Interviewer: What is the target?

Designer: An archaeal protein containing a polymerase beta nucleotidyltransferase domain. The site is a mostly helical surface where tyrosines and aliphatic side chains lie beside charged ones. The structures and outcomes here are all computed predictions, with no binding measurements behind them.

Interviewer: The target sequence is MAEPEYIIDEAVKGIMALPGSEGVEFIYLYGSVSSGKSHAGSDIDLCIYYSGTDQEAYKFLLSAMSTVDINILDIKLFRQLPLYIRIDVLKGRLLYARYGPKVYEIAYDTLKEYDEFEPRFFDYIGKEAIR

The starting design, a 92-residue minibinder, is SLEELEEQRGPIVKAVKGAKSNEEKKKVYEKAFDDVLEENGFEDNKRAKEIWKIFLEVMDGLGVLDDHEFVLKLMMKYIKDIKEKLAEKAAQ

Predicted structure:
């Protein structure tokens, strides 16, 4: 029975060995395993940011899923996730980065979008915060 | 303002260098950000503080918390964005 860390390391290695892996900008671990909660089934959540077209990203996702035990690992594409989930990904653990400044750019743009997307609070600025 | 942050760079860098863990380094940068918000009258902006904490987690993951110039540049950039958003609202 392998430890989650070993499974995660082997998954990243397998993903990065695939044709087209040069399009991967980052891989994040998020969800219950990242927060210290794990359960049988699809407990390990990985998120890939892929820089190609949506079609190229989907084809890469299918290849990545073929290299892992899908009963244990779930793989998502960052660019296809709703904003709230993308924020949760960024709170997780960075497993791979092709180029650090690009990861920073993606995170900055996502967090700036999150800051602006607060319709219940109507872009309130200054003294009041969400609670 | 930004001149006050520039004057605080030395003390902030010293505090980060003295920190014994990445968790302590992040707390130094959190305090620095909170102080700048307070100096600009934004101390109640909890969303900005939440976002800065997430930035720090990303920078920790990238292994750049000891790149003090980079981290402080990001802080200044985000403060500037907050101030620009306020100026845009004031012009409406």
């Amino acid at each position: 029975m392998a430890e989650p860390e070993y499974i995660i390391d082997e998954a990243v290695k397998g993903i990065m060995a695939l044709p087209g892996s040069e399009g991967v900008e980052f891989i994040y671990l998020y969800g219950s395993v990242s927060s210290g909660k794990s359960h049988a089934g699809s407990d390990i959540d990985l998120c890939i940011y892929y820089s190609g077209t949506d079609q190229e990203a989907y084809k890469f996702l299918l290849s990545a899923m073929s290299t892992v035990d899908i009963n244990i690992l779930d793989i998502k594409l960052f660019r296809q996730l709703p904003l709230y989930i993308r924020i949760d990904v960024l709170k997780g653990r960075l497993l791979y980065a092709r180029y650090g400044p690009k990861v920073y750019e993606i995170a900055y743009d996502t967090l700036k979008e999150y800051d602006e997307f607060e319709p219940r609070f109507f872009d309130y600025i200054g003294k009041e915060a969400i609670r | 303002s930004l001149e006050e942050l520039e004057e605080q760079r030395g003390p902030i860098v010293k505090a980060v260098k003295g920190a014994k863990s990445n968790e302590e380094k992040k707390k130094v940068y959190e305090k620095a950000f909170d102080d700048v918000l307070e100096e600009n009258g934004f101390e109640d902006n909890k969303r900005a503080k939440e976002i800065w904490k997430i930035f720090l987690e990303v920078m920790d993951g990238l292994g750049v918390l000891d790149d003090h110039e980079f981290v402080l540049k990001l802080m200044m950039k985000y403060i500037k964005d907050i101030k620009e958003k306020l100026a845009e609202k004031a012009a409406q």

How do they meet?

Designer: Through the binder's third and fourth helices. The third lays Ile51, Ile54, Phe55, Val58 and Leu62 along a target surface that includes Leu90, Leu94, Ala107 and Leu111, while Arg47 and Glu50 hydrogen-bond to target Tyr114. The fourth meets target Tyr104, Tyr108 and Asp115.

Interviewer: Tell me what Asp44→Ala + Glu50→Gln does to affinity.

Designer: The prediction is that it falls, so the starting design remains the current lead. Binder loop position 44 makes no steady contact either way. Gln50 loses the glutamate's hydrogen bond to target Tyr114, and the pose shifts. A neutral amide may be the poorer acceptor, though the two edits cannot be separated.

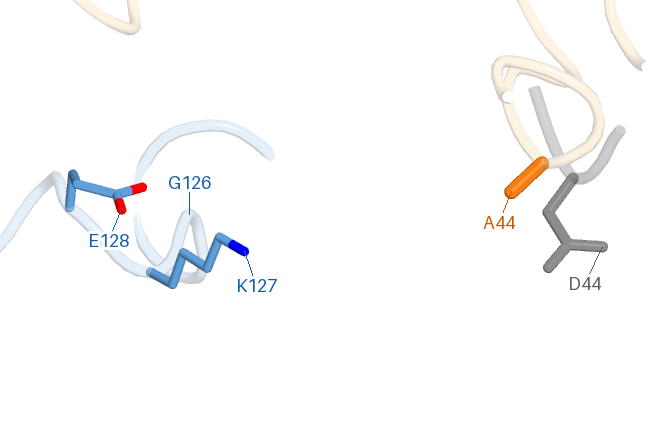
Asp44→Ala near target Gly126, Lys127 and Glu128, with the old side chain gray, the new one orange and target residues blue. Only one of the repeated predictions is pictured each time, with dashes for its possible hydrogen bonds; the description keeps to bonds found in a majority of the models.

Interviewer: If the current lead acquires Leu74→Lys, which way would binding move?

Designer: Upward, most likely, and this mutant becomes the current lead. On the fourth helix, Leu74 rests against target Tyr108, whereas Lys74 lies against Tyr104. The pose shifts, and binder Phe55 also reaches Tyr104. Lysine's long, flexible chain may suit an aromatic edge because it can cover the ring while leaving its charge in water.

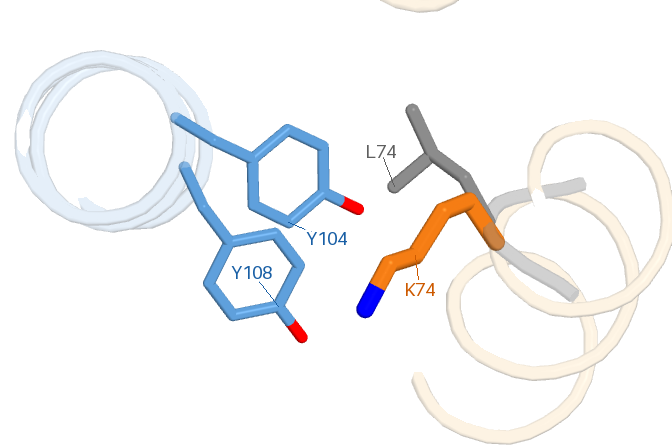
Leu74→Lys with target Tyr104 and Tyr108.

Interviewer: Does Lys74→Phe favour or disfavour binding?

Designer: It is predicted to disfavour it, so lysine stays. Phe74 returns to target Tyr108. Binder Val64 picks up Tyr104, but binder Leu62 loses target Gly100. Both hydrophobic residues tried at 74 settle on Tyr108, which suggests that lysine encourages a better seating.

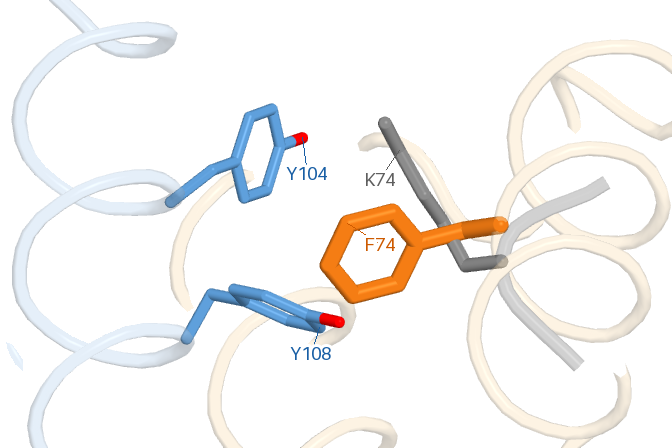
Lys74→Phe with target Tyr104 and Tyr108.

Interviewer: Does Arg47→Val leave binding unchanged?

Designer: No, predicted binding goes down, and the edit is dropped. From the third helix, Arg47 hydrogen-bonds to the backbone of target Tyr114 and Phe117 and leans on Tyr114 and Pro119. Valine only grazes Asp115, Glu118 and Arg120, and binder Glu50 loses Tyr114 too. Valine is probably too short to span the gap.

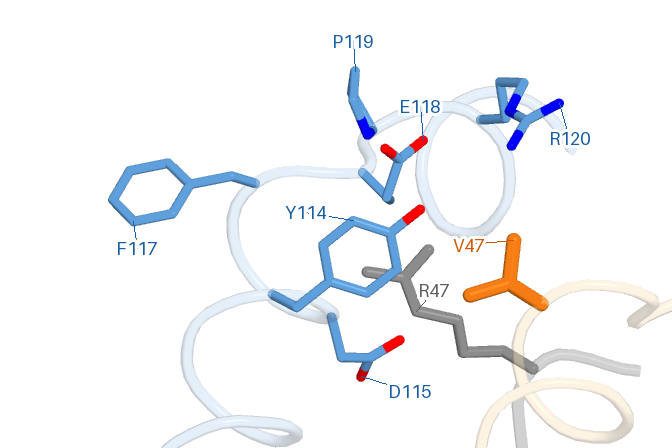
Arg47→Val with target Tyr114, Asp115, Phe117, Glu118, Pro119 and Arg120.

Interviewer: What does Gly61→Ala + Leu62→Val do to affinity?

Designer: Lowers it, in the model, so neither is kept. On the third helix, Ala61 firms up a faint contact with target Leu94. But Val62 keeps only Gly100 and Val103, giving up Leu94 and Tyr104, and binder Glu50 no longer rests on target Tyr114. Lost reach at 62 is a plausible cause, though it isn't isolated.

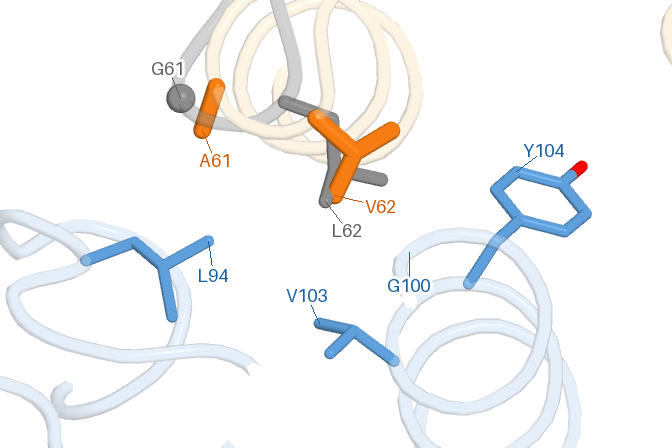
Gly61→Ala + Leu62→Val with target Leu94, Gly100, Val103 and Tyr104.

Interviewer: Suppose the current lead gains Asp81→Gly + Lys85→Arg. Where does binding go?

Designer: Downward, most likely, and the pair is discarded. Both sit on the fourth helix. Arg85 trades a hydrogen bond to the backbone of target Asp115 for a salt bridge with that residue, and touches Glu116. However, Gly81 loses the hydrogen bond to target Tyr108, and binder Glu50 lets go of Tyr114. Glycine may also loosen the helix.

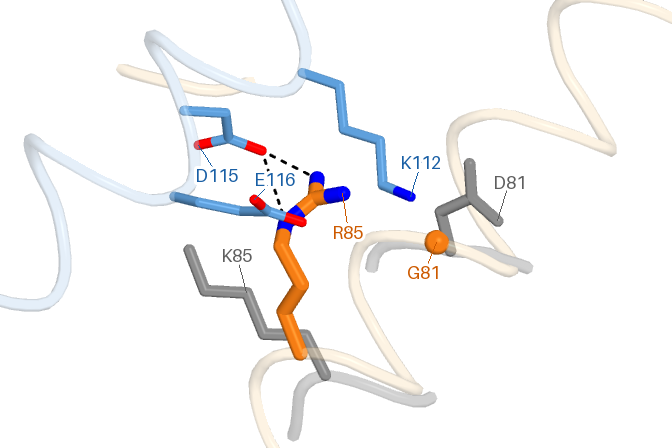
Asp81→Gly + Lys85→Arg with target Lys112, Asp115 and Glu116, the old binder laid onto the new pose.

Interviewer: Comment on whether Glu50→Arg favours binding.

Designer: The model says it disfavours binding, so Glu50 stays. Glutamate lies against target Tyr114 and hydrogen-bonds to it, while arginine finds no steady partner. The pose shifts, and binder Val58 loses target Leu90. Together with the glutamine mutant, this suggests that a carboxylate helps seat the binder at this stage.

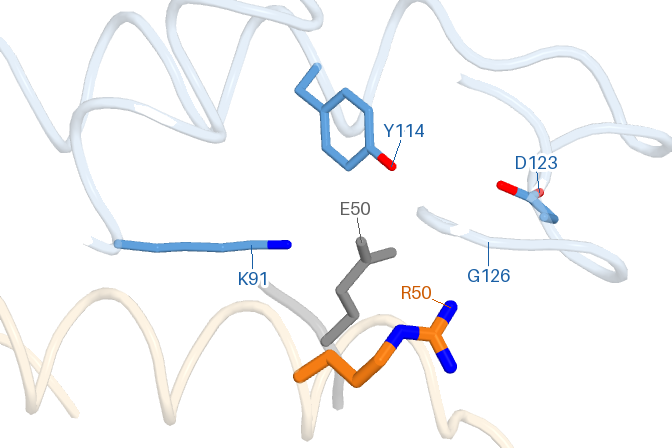
Glu50→Arg with target Lys91, Tyr114, Asp123 and Gly126.

Interviewer: Is binding unchanged by Glu57→Ile + Phe70→Trp?

Designer: No, it is expected to rise, and both edits enter the current lead. On the third helix, Glu57 only brushes target Leu90, whereas Ile57 packs against Lys91, presumably along its hydrocarbon stem. On the fourth, Trp70 keeps phenylalanine's contact with target Tyr104, using a broader ring. Either could contribute.

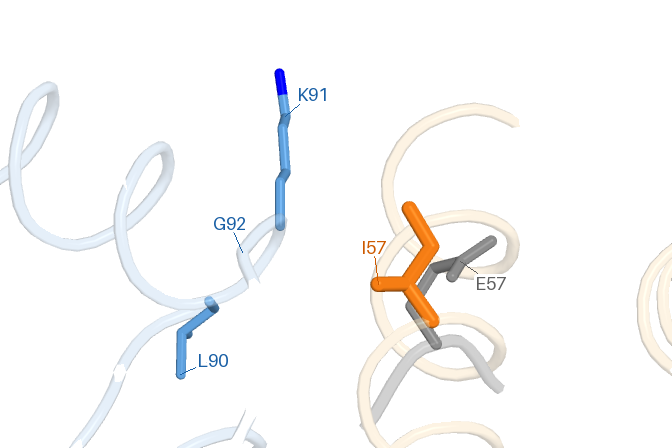
Glu57→Ile with target Leu90, Lys91 and Gly92.

Interviewer: Tell me how Phe42→Trp + Val58→Phe affects affinity.

Designer: Predicted affinity drops sharply, and neither is kept. Binder loop position 42 stays clear of the target. Val58 fits against target Leu90 and Ala107, and Phe58 also reaches Tyr28, Val103 and Tyr104, but binder Leu62 loses Leu94 and Gly100. The ring may be wedging its neighbour away, though Trp42 could also disturb the binder.

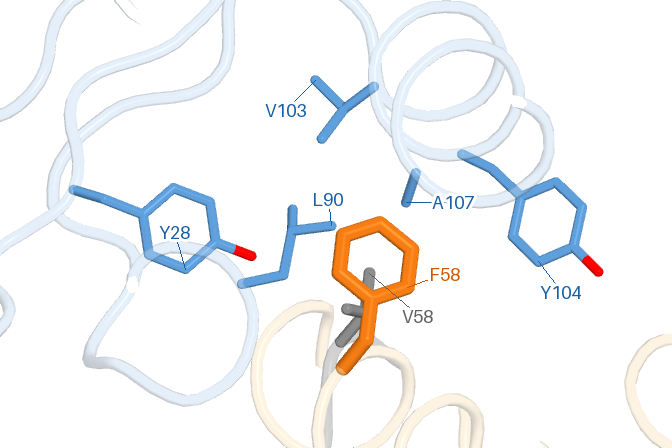
Val58→Phe with target Tyr28, Leu90, Val103, Tyr104 and Ala107.

Interviewer: With Glu4→Val + Phe55→Leu added, which direction would binding take?

Designer: Upward, most likely, making this the current lead. Position 4, on the first helix, has no steady target contact. On the third, Leu55 retains phenylalanine's contacts with target Tyr104, Tyr108 and Leu111 and adds Ala107, while binder Tyr78 gains Tyr108. The smaller side chain may nest better, although Val4 could have an indirect effect.

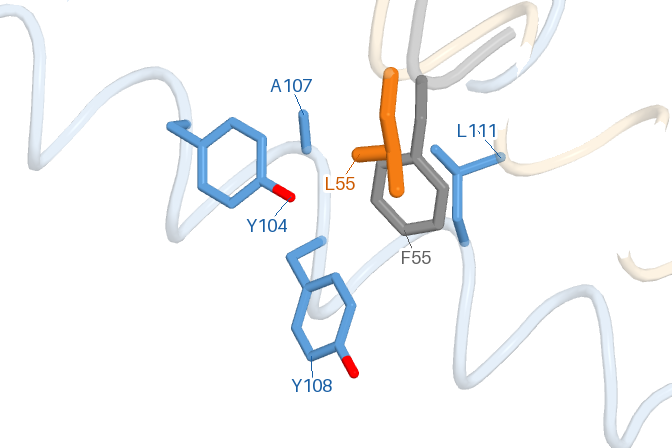
Phe55→Leu with target Tyr104, Ala107, Tyr108 and Leu111.

Interviewer: Does Lys85→Val work for or against binding?

Designer: Neither, by the prediction, so the current lead stands. Lys85 now forms a salt bridge with target Asp115, and valine makes no steady contact. The bridge seems dispensable, perhaps because water competes for both charges.

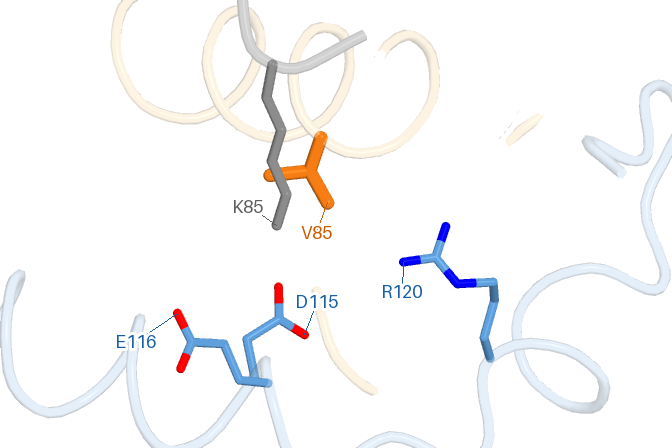
Lys85→Val with target Asp115, Glu116 and Arg120.

Interviewer: Does Glu50→Asp + Tyr78→Phe leave binding as it is?

Designer: Yes, essentially unchanged in the model, and the pair isn't adopted. By now Glu50 only skims target Tyr114, so the shorter aspartate has little to lose. On the fourth helix, Phe78 meets target Tyr108 as tyrosine does, suggesting that the ring suffices without its hydroxyl.

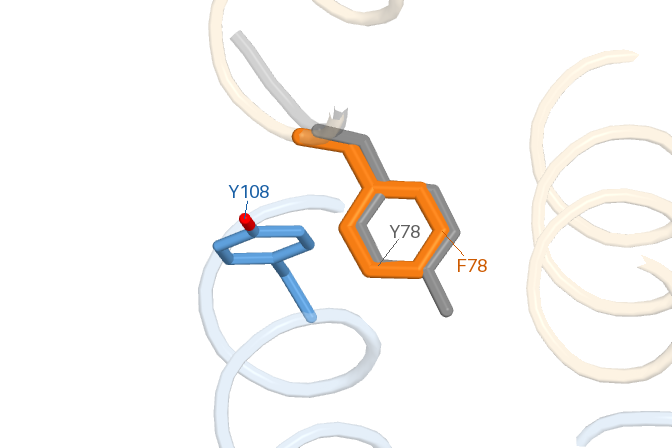
Tyr78→Phe with target Tyr108.

Interviewer: What does Asp44→Tyr + Lys89→Ile do to affinity?

Designer: Leaves the predicted affinity about the same, and both are set aside. Neither binder position, 44 in the loop or 89 on the fourth helix, holds a steady target contact before or after. The added hydrophobic surface apparently finds nothing to bury.

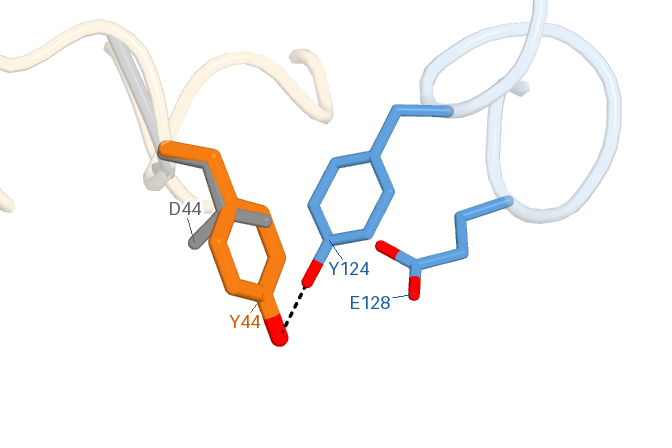
Asp44→Tyr with target Tyr124 and Glu128, the old binder laid onto the new pose.

Interviewer: If the current lead takes on Arg47→Gln + Leu55→Gln, where would binding move?

Designer: Probably nowhere, so the current lead stays. Arg47 now just rests on target Asp115, whereas Gln47 hydrogen-bonds to it and touches Tyr114. Gln55 gives up target Ala107 and Leu111 but keeps Tyr104 and Tyr108, hydrogen-bonding to Tyr104. Binder Leu62 gains Tyr104, and Lys85 bonds to the Asp115 backbone. These gains may offset the lost packing.

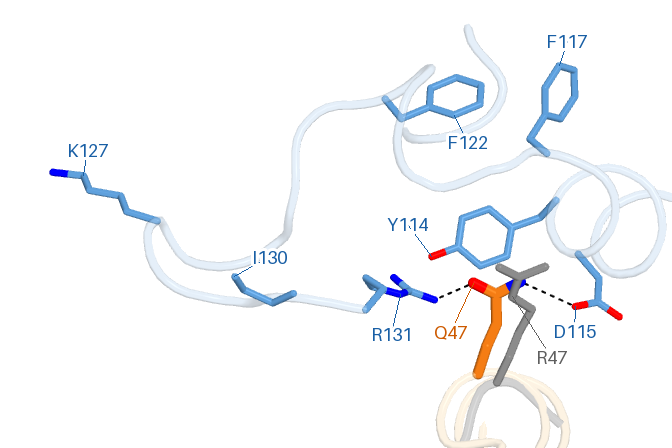
Arg47→Gln with target Tyr114, Asp115, Phe117 and Phe122.

Interviewer: Would Trp70→Leu favour or disfavour binding?

Designer: It is predicted to do neither, and tryptophan is retained. Leu70 loses target Tyr104, and binder Leu55 loses Ala107. The contacts don't explain why this costs so little, but it hints that the earlier gain need not depend on tryptophan.

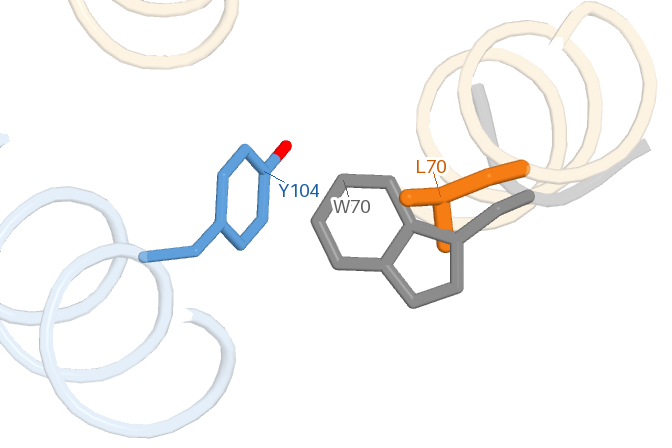
Trp70→Leu with target Tyr104.

Interviewer: Does binding stay the same with Lys46→Arg + Arg47→Leu?

Designer: Yes, computed binding is about level, and neither is carried forward. Binder position 46 has no steady contact either way. Leu47 keeps target Asp115 and adds Tyr114 and Phe122, while binder Ile51 loses Tyr114. Leucine may supply reach that valine lacks, though valine was tried when Arg47 had more bonds to lose.

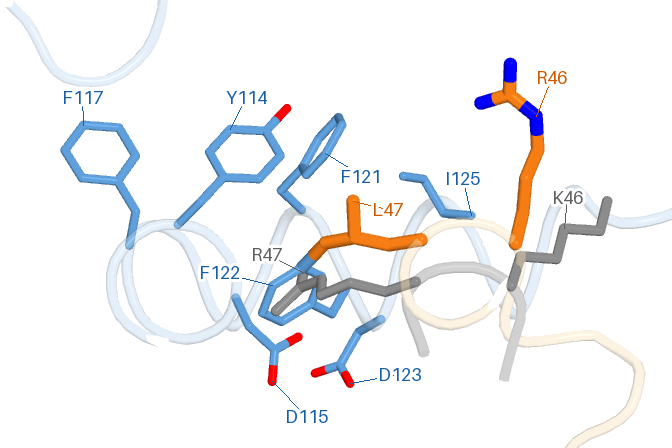
Lys46→Arg + Arg47→Leu with target Tyr114, Asp115, Phe117 and Phe122.

Interviewer: Tell me the effect of Ile51→Met + Lys77→Glu on affinity.

Designer: Little or none is predicted, so the current lead holds. On the third helix, Met51 covers target Leu111, Tyr114 and Asp115 just as isoleucine does. On the fourth, position 77 only grazes target Tyr108 with either charge, which may be why the reversal is tolerated.

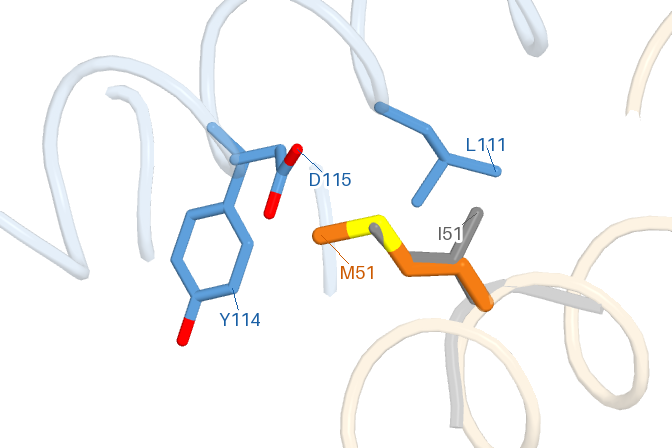
Ile51→Met with target Leu111, Tyr114 and Asp115.

Interviewer: Imagine the current lead with Leu62→Tyr. Which way does binding go?

Designer: It probably stays flat, and leucine is kept. Tyr62 holds target Leu94 and Gly100 and trades Val103 for Pro101 and Tyr104, while binder Val58 picks up Val103. This end of the third helix seems to have room for a ring without profiting from it.

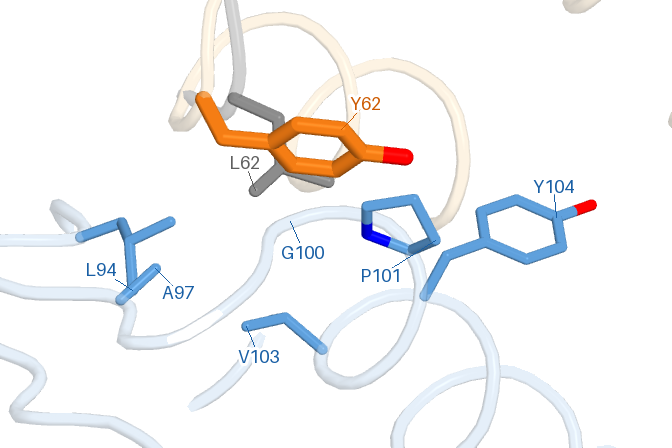
Leu62→Tyr with target Leu94, Gly100, Pro101, Val103 and Tyr104.

Interviewer: Which design is best overall?

Designer: The one carrying Glu4→Val + Phe55→Leu + Glu57→Ile + Phe70→Trp + Leu74→Lys. It is predicted to bind far better than the start, with a confidently modelled interface. Its sequence is SLEVLEEQRGPIVKAVKGAKSNEEKKKVYEKAFDDVLEENGFEDNKRAKEIWKILLIVMDGLGVLDDHEWVLKKMMKYIKDIKEKLAEKAAQ

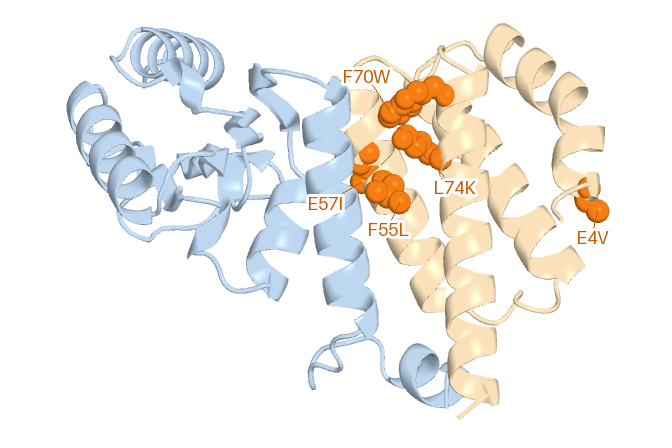
The whole final complex, with the target pale blue, the binder pale orange and side chains that differ from the start as orange spheres.

Interviewer: What does this target want from a binder?

Designer: The predictions favour an aliphatic stripe along the third helix: Ile51, Ile54, Leu55, Val58 and Leu62, covering the target from Tyr114 and Leu111 across Ala107 and Leu90 to Leu94 and Val103, with Ile57 against Lys91. Position 58 appears to need a small side chain, whereas 62 accepts leucine or tyrosine and 51 accepts methionine.

On the fourth helix they favour lysine at 74 against target Tyr104, the only gain traced to a single edit, with a ring at 78 and a hydrogen-bonding Asp81 facing Tyr108. Binder positions 70, 77 and 85 look forgiving, and 47 accepts arginine, glutamine or leucine in the later designs.

They argue against leucine or phenylalanine at 74, valine at 47, and removing the acid at 50 while it bonds to target Tyr114. Bulk at 58, valine at 62 and glycine at 81 are also suspect, though each was tried only alongside another edit.